# A nanobody against a ChrR-like cupin protein

The target is a ChrR-like cupin domain-containing protein from Arcobacteraceae.

Target sequence: MQLANFNGIVSNLLDNITPVEITKGVSQYILWKNNDGKLTAIYKFEKNSKLPFLDEHNLFDEHIFVISGVFNDGNKKYKEGSFIINPKGTSHIPQSEEGCTILVTNE

Starting nanobody, numbered sequentially along the chain: EVQLLESGGGLVQPGGSLRLSCAASGFTVSSYRMSWVRQAPGKGPEWVSGINDGSGSAYYARSVEGRFTISRDNSKNTLYLQMNSLRAEDTAVYYCAKYPKKMSIQNLWYFDHRGQGTLVTVSS

A model of the two together, with the target as the first chain:
Amino acid sequence: MQLANFNGIVSNLLDNITPVEITKGVSQYILWKNNDGKLTAIYKFEKNSKLPFLDEHNLFDEHIFVISGVFNDGNKKYKEGSFIINPKGTSHIPQSEEGCTILVTNE
Amino acid sequence: EVQLLESGGGLVQPGGSLRLSCAASGFTVSSYRMSWVRQAPGKGPEWVSGINDGSGSAYYARSVEGRFTISRDNSKNTLYLQMNSLRAEDTAVYYCAKYPKKMSIQNLWYFDHRGQGTLVTVSS
């Protein structure tokens, strides 16, 4: 394991992040990203929000953890505490009737 | 070669209207998801509106819904943003942006291409 230096440890606080509304009712909080296109982000879905496009996992596996509420991927609903792996090559339409907050990482 | 050229910006009074145009070349506008984004002086970029490939269904940021309309004219390969009921907070440089063919919520700022922008100033 490499000894930590000032560039080796990355931390962020959600309260310090200005969210970007990516569509009506869906906000993105970027926690981390790299130059290869991997991203760690929190998405907040308001009640009855839905992505207006197909979310395709072309480059990486997508890992989702449901922090709160109920996440609906268009086929199945996942309650708070669910962990989901969406393999590369899959797609869905993220949405939430009740609202939810999810953490999304790329692998 | 893909190119995007925004035009139609200018100075307008609050409550006024402008129509922005984005002339595209090197690709077919209707084949890709397109969007308008804006950046006010001293602020980060803000997504304004998008239009899906194929069907052309449109969606809007809450701040502009009901006032702005995104559209395209496939015969002219041009994207538009009709902006009505303009407010001082709409003052920004507006960019049109092309997304890659396949897209994810994890790469929404990975615009393939964007133009140079057109300045909209709503005088206060």

All structures and effects on binding described here are computed predictions rather than measurements.

## CDR3 and its neighbours in CDR1 and CDR2

The binder's Ser104, in CDR3, hydrogen-bonds to target Asp55. Would you rate Ser104→Arg as positive, negative or null for predicted affinity? Negative, most likely. The variant has no reliable bound pose, perhaps because arginine is too long for a spot that accommodates serine. The starting design remains the reference, the best so far, from which each variant is made and against which it is judged.

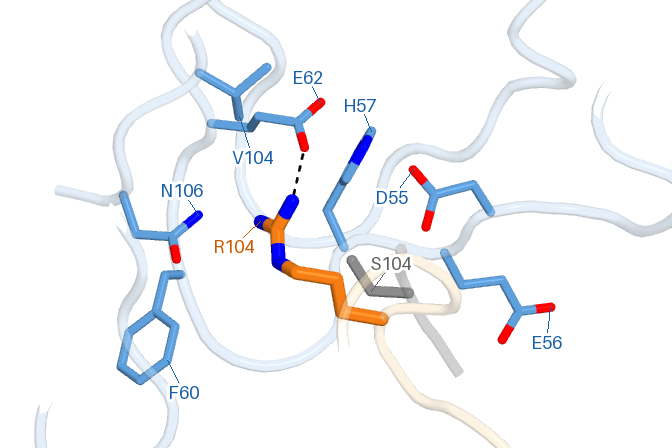
Ser104→Arg near target Asp55, Glu56 and Glu62, with the old side chain in gray, the new one in orange and target residues in blue. These views use one predicted model apiece and draw its polar contacts as dashes; the text follows the consensus of the predictions, so the two can differ.

Trp109, further along the binder's CDR3, only grazes target Gln28 and Ile30. Is Trp109→Tyr harmful or helpful? Harmful, by prediction, and the binder's placement becomes uncertain. Such slight contacts do not explain the loss, though the larger ring may help support the loop.

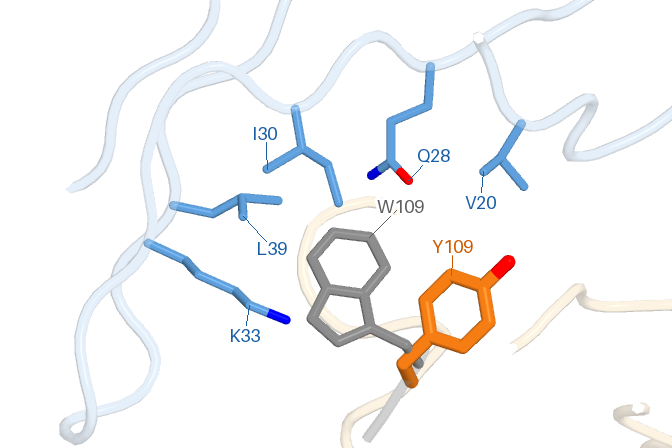
Trp109→Tyr beside target Val20, Gln28 and Ile30.

The binder's Arg33, in CDR1, rests against target Phe53. Its Ile105, in CDR3, nestles among target Ile22, Tyr43, Leu51 and Asp55, hydrogen-bonding through its backbone to Tyr43 and Asp55. Would Arg33→Lys with Ile105→Arg be an upgrade? No, a predicted downgrade, with no dependable pose. Putting a charge in a largely hydrophobic pocket is a plausible cause, but the two mutations cannot be separated.

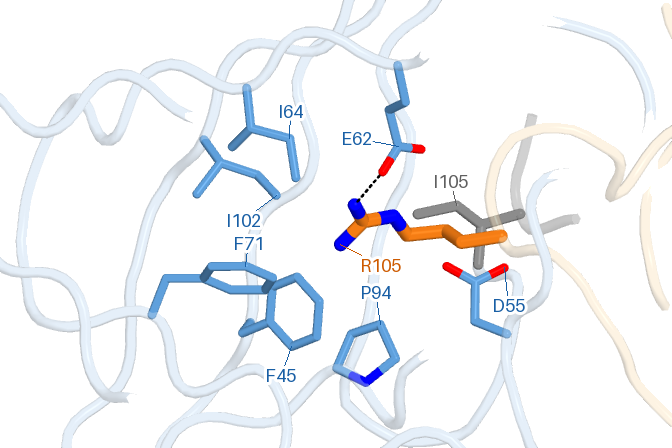
Ile105→Arg among target Phe45, Asp55, Glu62 and Pro94.

In the binder's CDR2, Tyr59 lies against target Pro52 and Phe53. What happens to binding with Tyr59→Met? It is expected to decrease. No clear bound arrangement emerges. Aromatic rings stack well on proline, and a flexible methionine probably makes a poor substitute for that flat face.

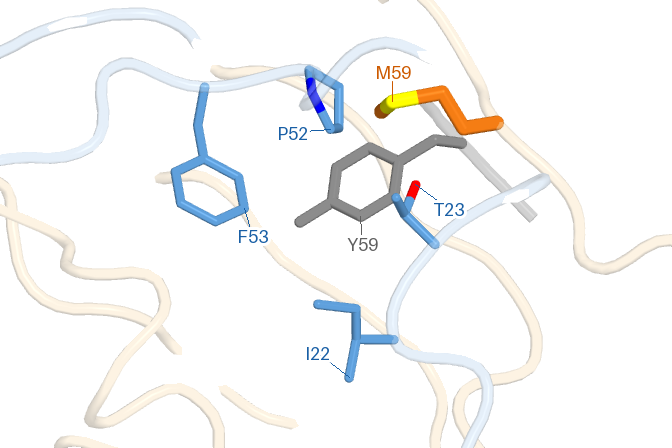
Tyr59→Met next to target Pro52 and Phe53.

The binder's Asn52, also in CDR2, hydrogen-bonds to the backbone of target Pro52, while its CDR3 residue Tyr110 has no lasting contact. True or false: Asn52→Phe with Tyr110→Asp would impair recognition? True, as modelled, and the pose is left in doubt. A phenylalanine side chain cannot supply the hydrogen bond, although this pair alone does not show which mutation is responsible.

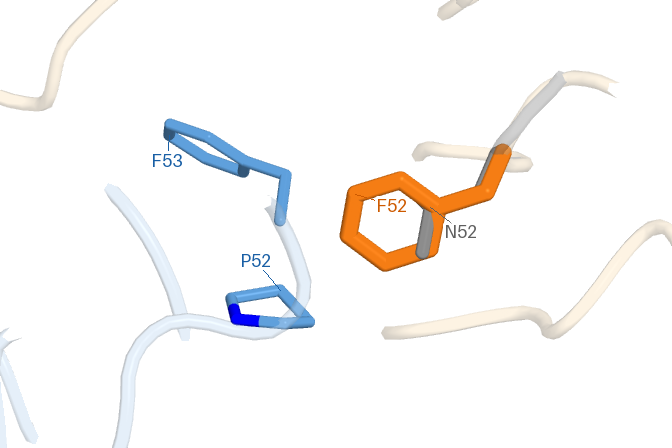
Asn52→Phe, laid onto the reference's pose, beside target Pro52 and Phe53.

Return to the binder's Ser104 and its bond to target Asp55. Is Ser104→His positive, negative or null for computed affinity? Probably negative, again without a trustworthy pose. Histidine and arginine can both donate hydrogen bonds, so their shared result points to size as the difficulty.

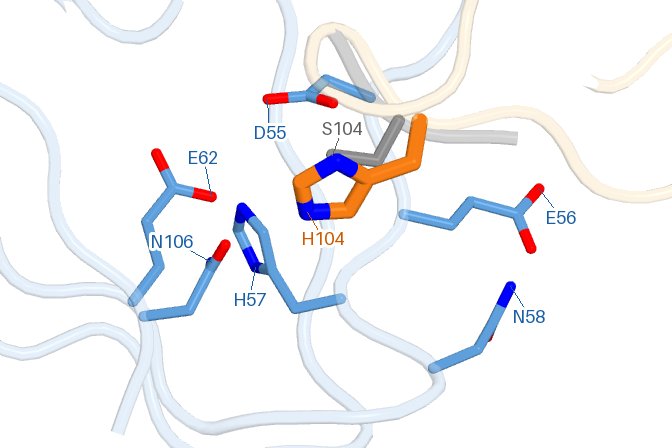
Ser104→His near target Asp55, Glu56 and His57.

The binder's Ile105 occupies the pocket by target Tyr43 and Leu51, and its Tyr110 has no regular partner. Is Ile105→Met with Tyr110→Lys helpful or harmful? Neither, apparently: predicted binding is about the same, and the reference stands. Met105 keeps the backbone bonds, adds one to target Gln28, and reaches target Phe53, Pro94 and Val104 while leaving Ile22. Lys110 just brushes target Gly37. The pocket seems to accept methionine, though the two mutations could be offsetting each other.

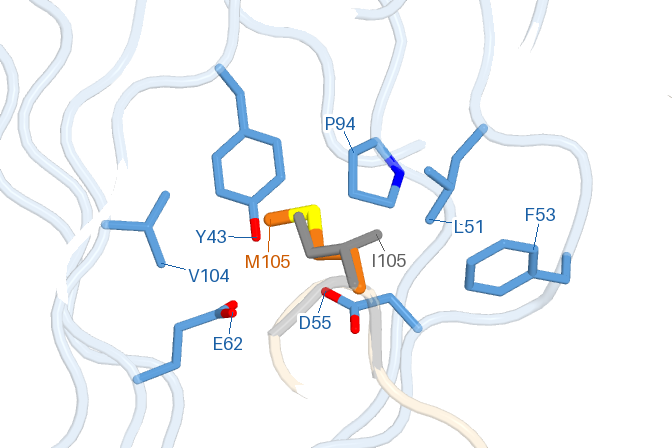
Ile105→Met among target Tyr43, Leu51, Asp55 and Pro94.

Suppose the binder's Asn52, which bonds to the backbone of target Pro52, is changed alone. Would Asn52→Ile be an upgrade? No, it is computed to be a downgrade, and the binder cannot be placed with confidence. Isoleucine has no polar group to offer, which supports the idea that this hydrogen bond matters in the starting design.

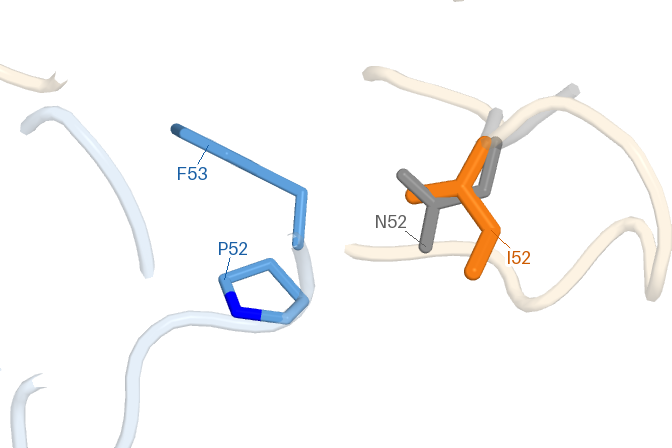
Asn52→Ile beside target Pro52 and Phe53.

The binder's Gln106, in CDR3, lies against target Leu39, Tyr43, Val104 and Asn106, and hydrogen-bonds to Tyr43, Asn106 and the Leu39 backbone. What happens if Gln106→Asn comes together with Asn52→Met, at the contact with target Pro52? Predicted binding falls, with no settled pose. The shorter amide may fail to reach its partners, and methionine cannot replace the bond to Pro52. Either could account for the result.

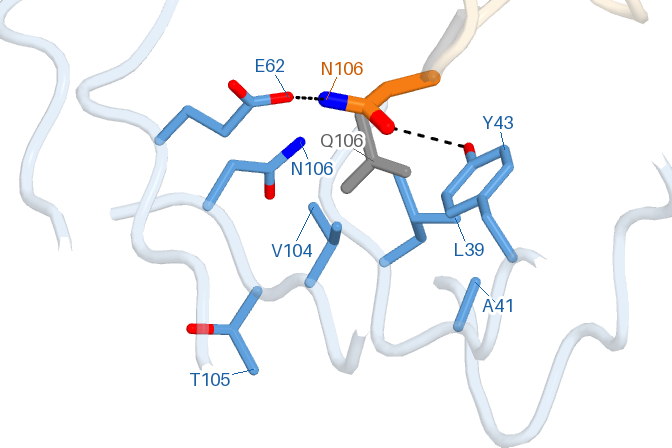
The binder's Gln106→Asn facing target Leu39, Tyr43, Val104 and Asn106.

## CDR3 along target Ile22, Phe53 and Lys33

The binder's Leu108 leans on target Ile22 and Phe53, while its Ile105 sits by target Tyr43 and Leu51. Consider the claim that Ile105→Met with Leu108→Phe would impair recognition. Is it true? No, recognition is predicted to improve greatly, and this variant becomes the reference.

Phe108 meets the same two residues as leucine did, plausibly covering them better with its ring. Met105 contacts target Tyr43, Leu51, Asp55 and Pro94, with backbone bonds to Gln28, Tyr43 and Asp55. The binder's Ser104 loses its bond to Asp55. The earlier neutral result with Met105 makes it tempting to credit Phe108, but that variant also carried Lys110, so the gain belongs to the pair.

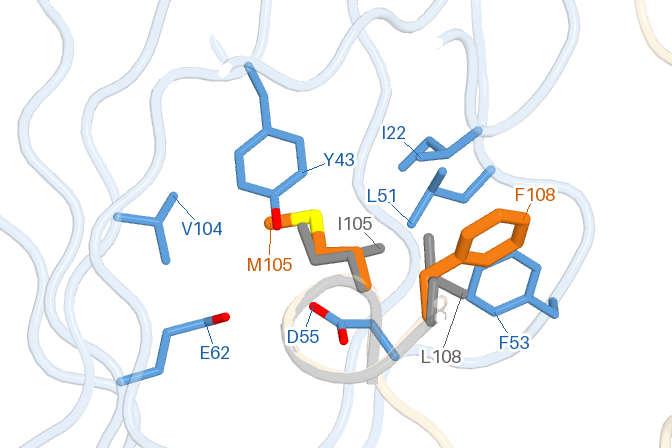
Ile105→Met and Leu108→Phe against target Ile22, Tyr43, Leu51 and Phe53.

In this reference, the binder's Tyr110 skims target Lys33 and Gly37. How would you rate Tyr110→Asp for predicted affinity: positive, negative or null? Positive, most likely, and it is carried forward. Asp110 forms a salt bridge with target Lys33, and the binder's Met105 gains contact with target Ile22. A complementary charge probably does more here than a loosely held ring. This also casts suspicion on Phe52 in the earlier pairing, although the background differed.

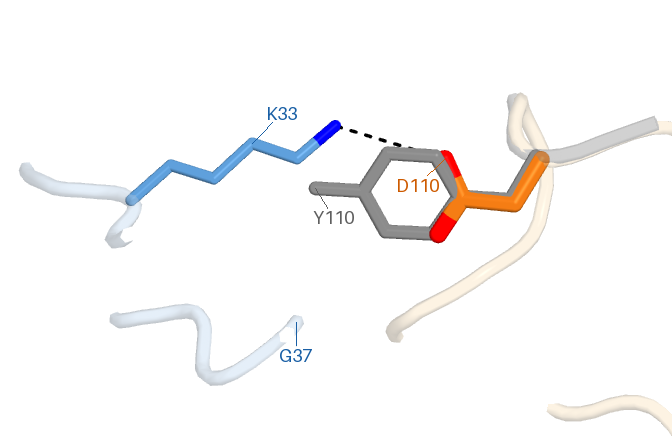
Tyr110→Asp beside target Lys33 and Gly37.

The binder's Phe108 now covers target Ile22 and Phe53. Is Phe108→Tyr, which adds only a hydroxyl, harmful or helpful? Very harmful, according to the prediction, so phenylalanine stays. The ring keeps both partners, and hydrogen bonds even appear from binder Tyr60 to target Lys24 and from binder Ser104 to target Asp55. However, the binder's Met105 leaves target Ile22, and its Trp109 loses a hydrogen bond to target Gln28. The hydroxyl may be awkward to bury and so shift the loop, but these mixed changes hardly explain so large a drop.

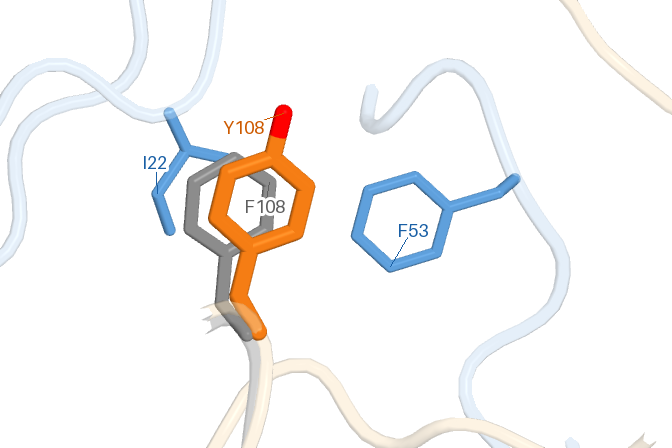
Phe108→Tyr against target Ile22 and Phe53.

## The middle of CDR3, around target Leu39, Asp55 and Asn106

The binder's Arg33 rests on target Phe53, and its Asn107 makes only glancing contact with target Asn58. Suppose we swap in Arg33→Tyr and Asn107→Gln. Is that an upgrade? Yes, a predicted upgrade, and both mutations join the reference.

Gln107 hydrogen-bonds to target Asn106 and the backbone of target Gly37, while Tyr33 has no persistent contact. Elsewhere, binder Lys102 gains a backbone bond to target Asn58, and binder Trp109 settles against target Ile22. In exchange, binder Tyr59 leaves target Phe53, and Met105 gives up its bond to target Gln28 and its packing against Asp55. Glutamine's extra reach is an attractive explanation, but neither mutation is tested alone.

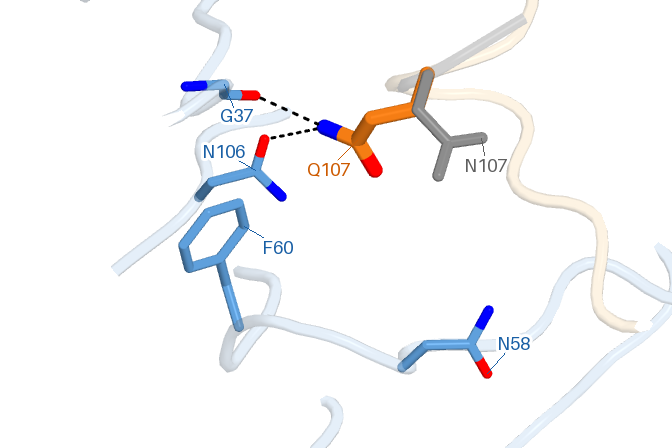
Asn107→Gln near target Gly37, Asn58 and Asn106.

By now the binder's Ser104 only brushes target Phe53, Asp55 and Glu56. What does Ser104→Tyr do to binding? It is expected to fall sharply, and no reliable pose is found. Arginine, histidine and tyrosine all fare worse here. Since serine has already lost its hydrogen bond, its value probably lies in being small.

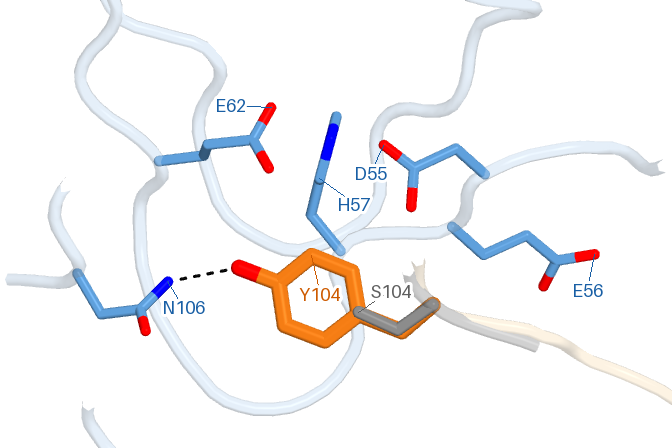
Ser104→Tyr near target Asp55, Glu56 and His57.

The binder's Gln106 bonds to target Leu39, Tyr43 and Asn106, and its Phe108 lies on target Ile22 and Phe53. Gln106→Tyr with Phe108→Ile would impair recognition: true or false? True, and severely so in the prediction, which yields no convincing complex. A bulky ring may disrupt the hydrogen bonds at one position while isoleucine covers less surface at the other, but their shares of the loss are unknown.

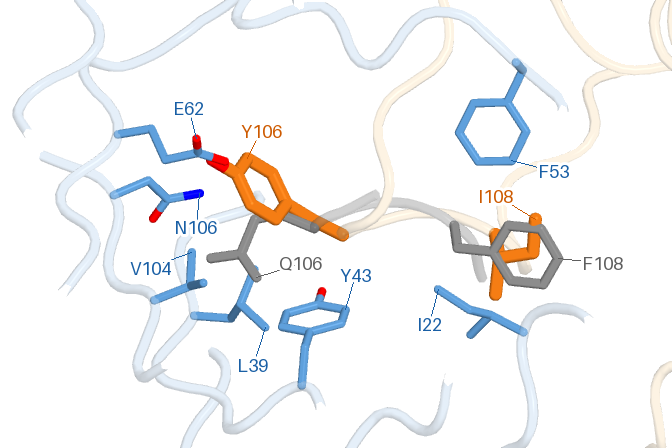
Gln106→Tyr and Phe108→Ile with target Ile22, Leu39, Tyr43 and Phe53.

Now change only the binder's Gln106, with those same hydrogen bonds. Is Gln106→Ile positive, negative or null for modelled affinity? Negative, most likely. Isoleucine fits against target Leu39, Glu62, Val104 and Asn106 but makes none of glutamine's hydrogen bonds. The neighbouring Gln107 also loses its bonds to target Gly37 and Asn106, and binder Met105 trades contact with target Ile22 for Asp55. Packing alone appears unable to replace the polar network.

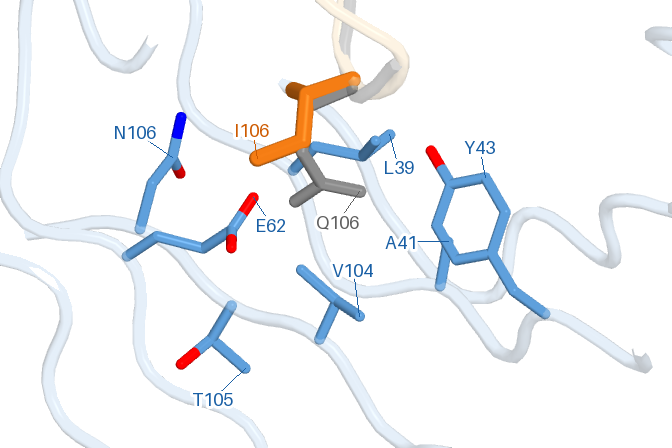
Gln106→Ile among target Leu39, Glu62, Val104 and Asn106.

The binder's Met103 touches target Phe53 and pairs backbone to backbone with target Glu56, while its Gln106 holds the network around target Tyr43. Is Met103→Pro with Gln106→His helpful or harmful? Strongly harmful, by prediction, so the reference is unchanged.

Pro103 preserves both of methionine's contacts. His106 hydrogen-bonds to target Tyr43 and Glu62, but no longer to Leu39 or Asn106. Binder Gln107 loses its bond to target Asn106, Trp109 its bond to target Gln28, and Met105 its contact with target Ile22. New packing of binder Tyr33 on target Phe53 and Met105 on target Asp55 evidently does not compensate. Histidine may have an unsuitable geometry for the network, though proline could also strain the loop.

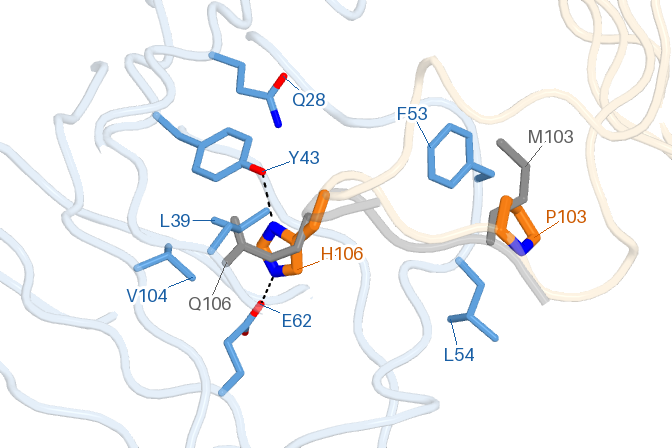
Gln106→His and Met103→Pro with target Leu39, Tyr43, Phe53 and Glu62.

## The whole interface

The best design carries Arg33→Tyr, Ile105→Met, Asn107→Gln, Leu108→Phe and Tyr110→Asp. It is predicted to bind far better than the start, with a confidently modelled interface.

Its sequence: EVQLLESGGGLVQPGGSLRLSCAASGFTVSSYYMSWVRQAPGKGPEWVSGINDGSGSAYYARSVEGRFTISRDNSKNTLYLQMNSLRAEDTAVYYCAKYPKKMSMQQFWDFDHRGQGTLVTVSS

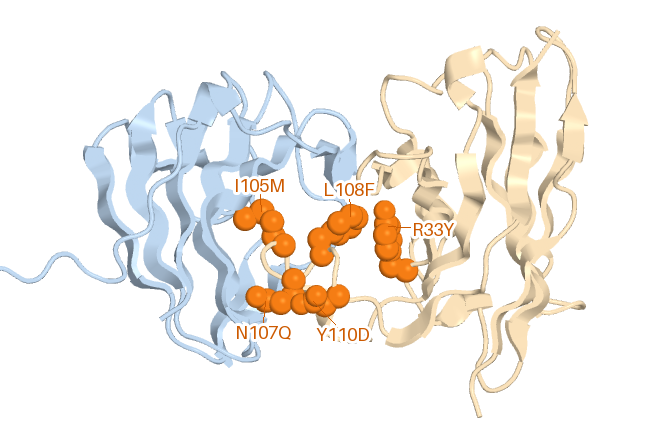
The whole complex, with the target in pale blue, the binder in pale orange and the side chains that differ from the start as orange spheres.

What, then, does this target want from a binder? The predictions favor an interface carried mainly by CDR3. Its hydrophobic part combines Met105, in the pocket lined by target Ile22, Tyr43, Leu51 and Pro94, with Phe108 over target Ile22 and Phe53 and Trp109 against target Val20 and Ile22. Its polar part uses Gln106 to bond to target Leu39, Tyr43 and Asn106, Gln107 to reach target Gly37 and Asn106, and a negative charge at 110 opposite target Lys33. The backbone of binder residues 102, 103 and 105 adds hydrogen bonds to target Asn58, Glu56 and Asp55, respectively.

Outside CDR3, the predictions favor keeping the ring of binder Tyr59 on target Pro52. The framework contributes Trp47 on target Ile22 and salt bridges from Arg62 to target Glu46 and from Glu65 to target Lys24, although no variant tests these.

The binder changes to avoid, on the evidence of single mutations, are a large side chain at 104, tyrosine at 108 or 109, methionine at 59, and isoleucine in place of the amide at 52 or 106. Arginine at 105 and the other replacements of Gln106 also look unfavorable, but they appear only alongside a second mutation.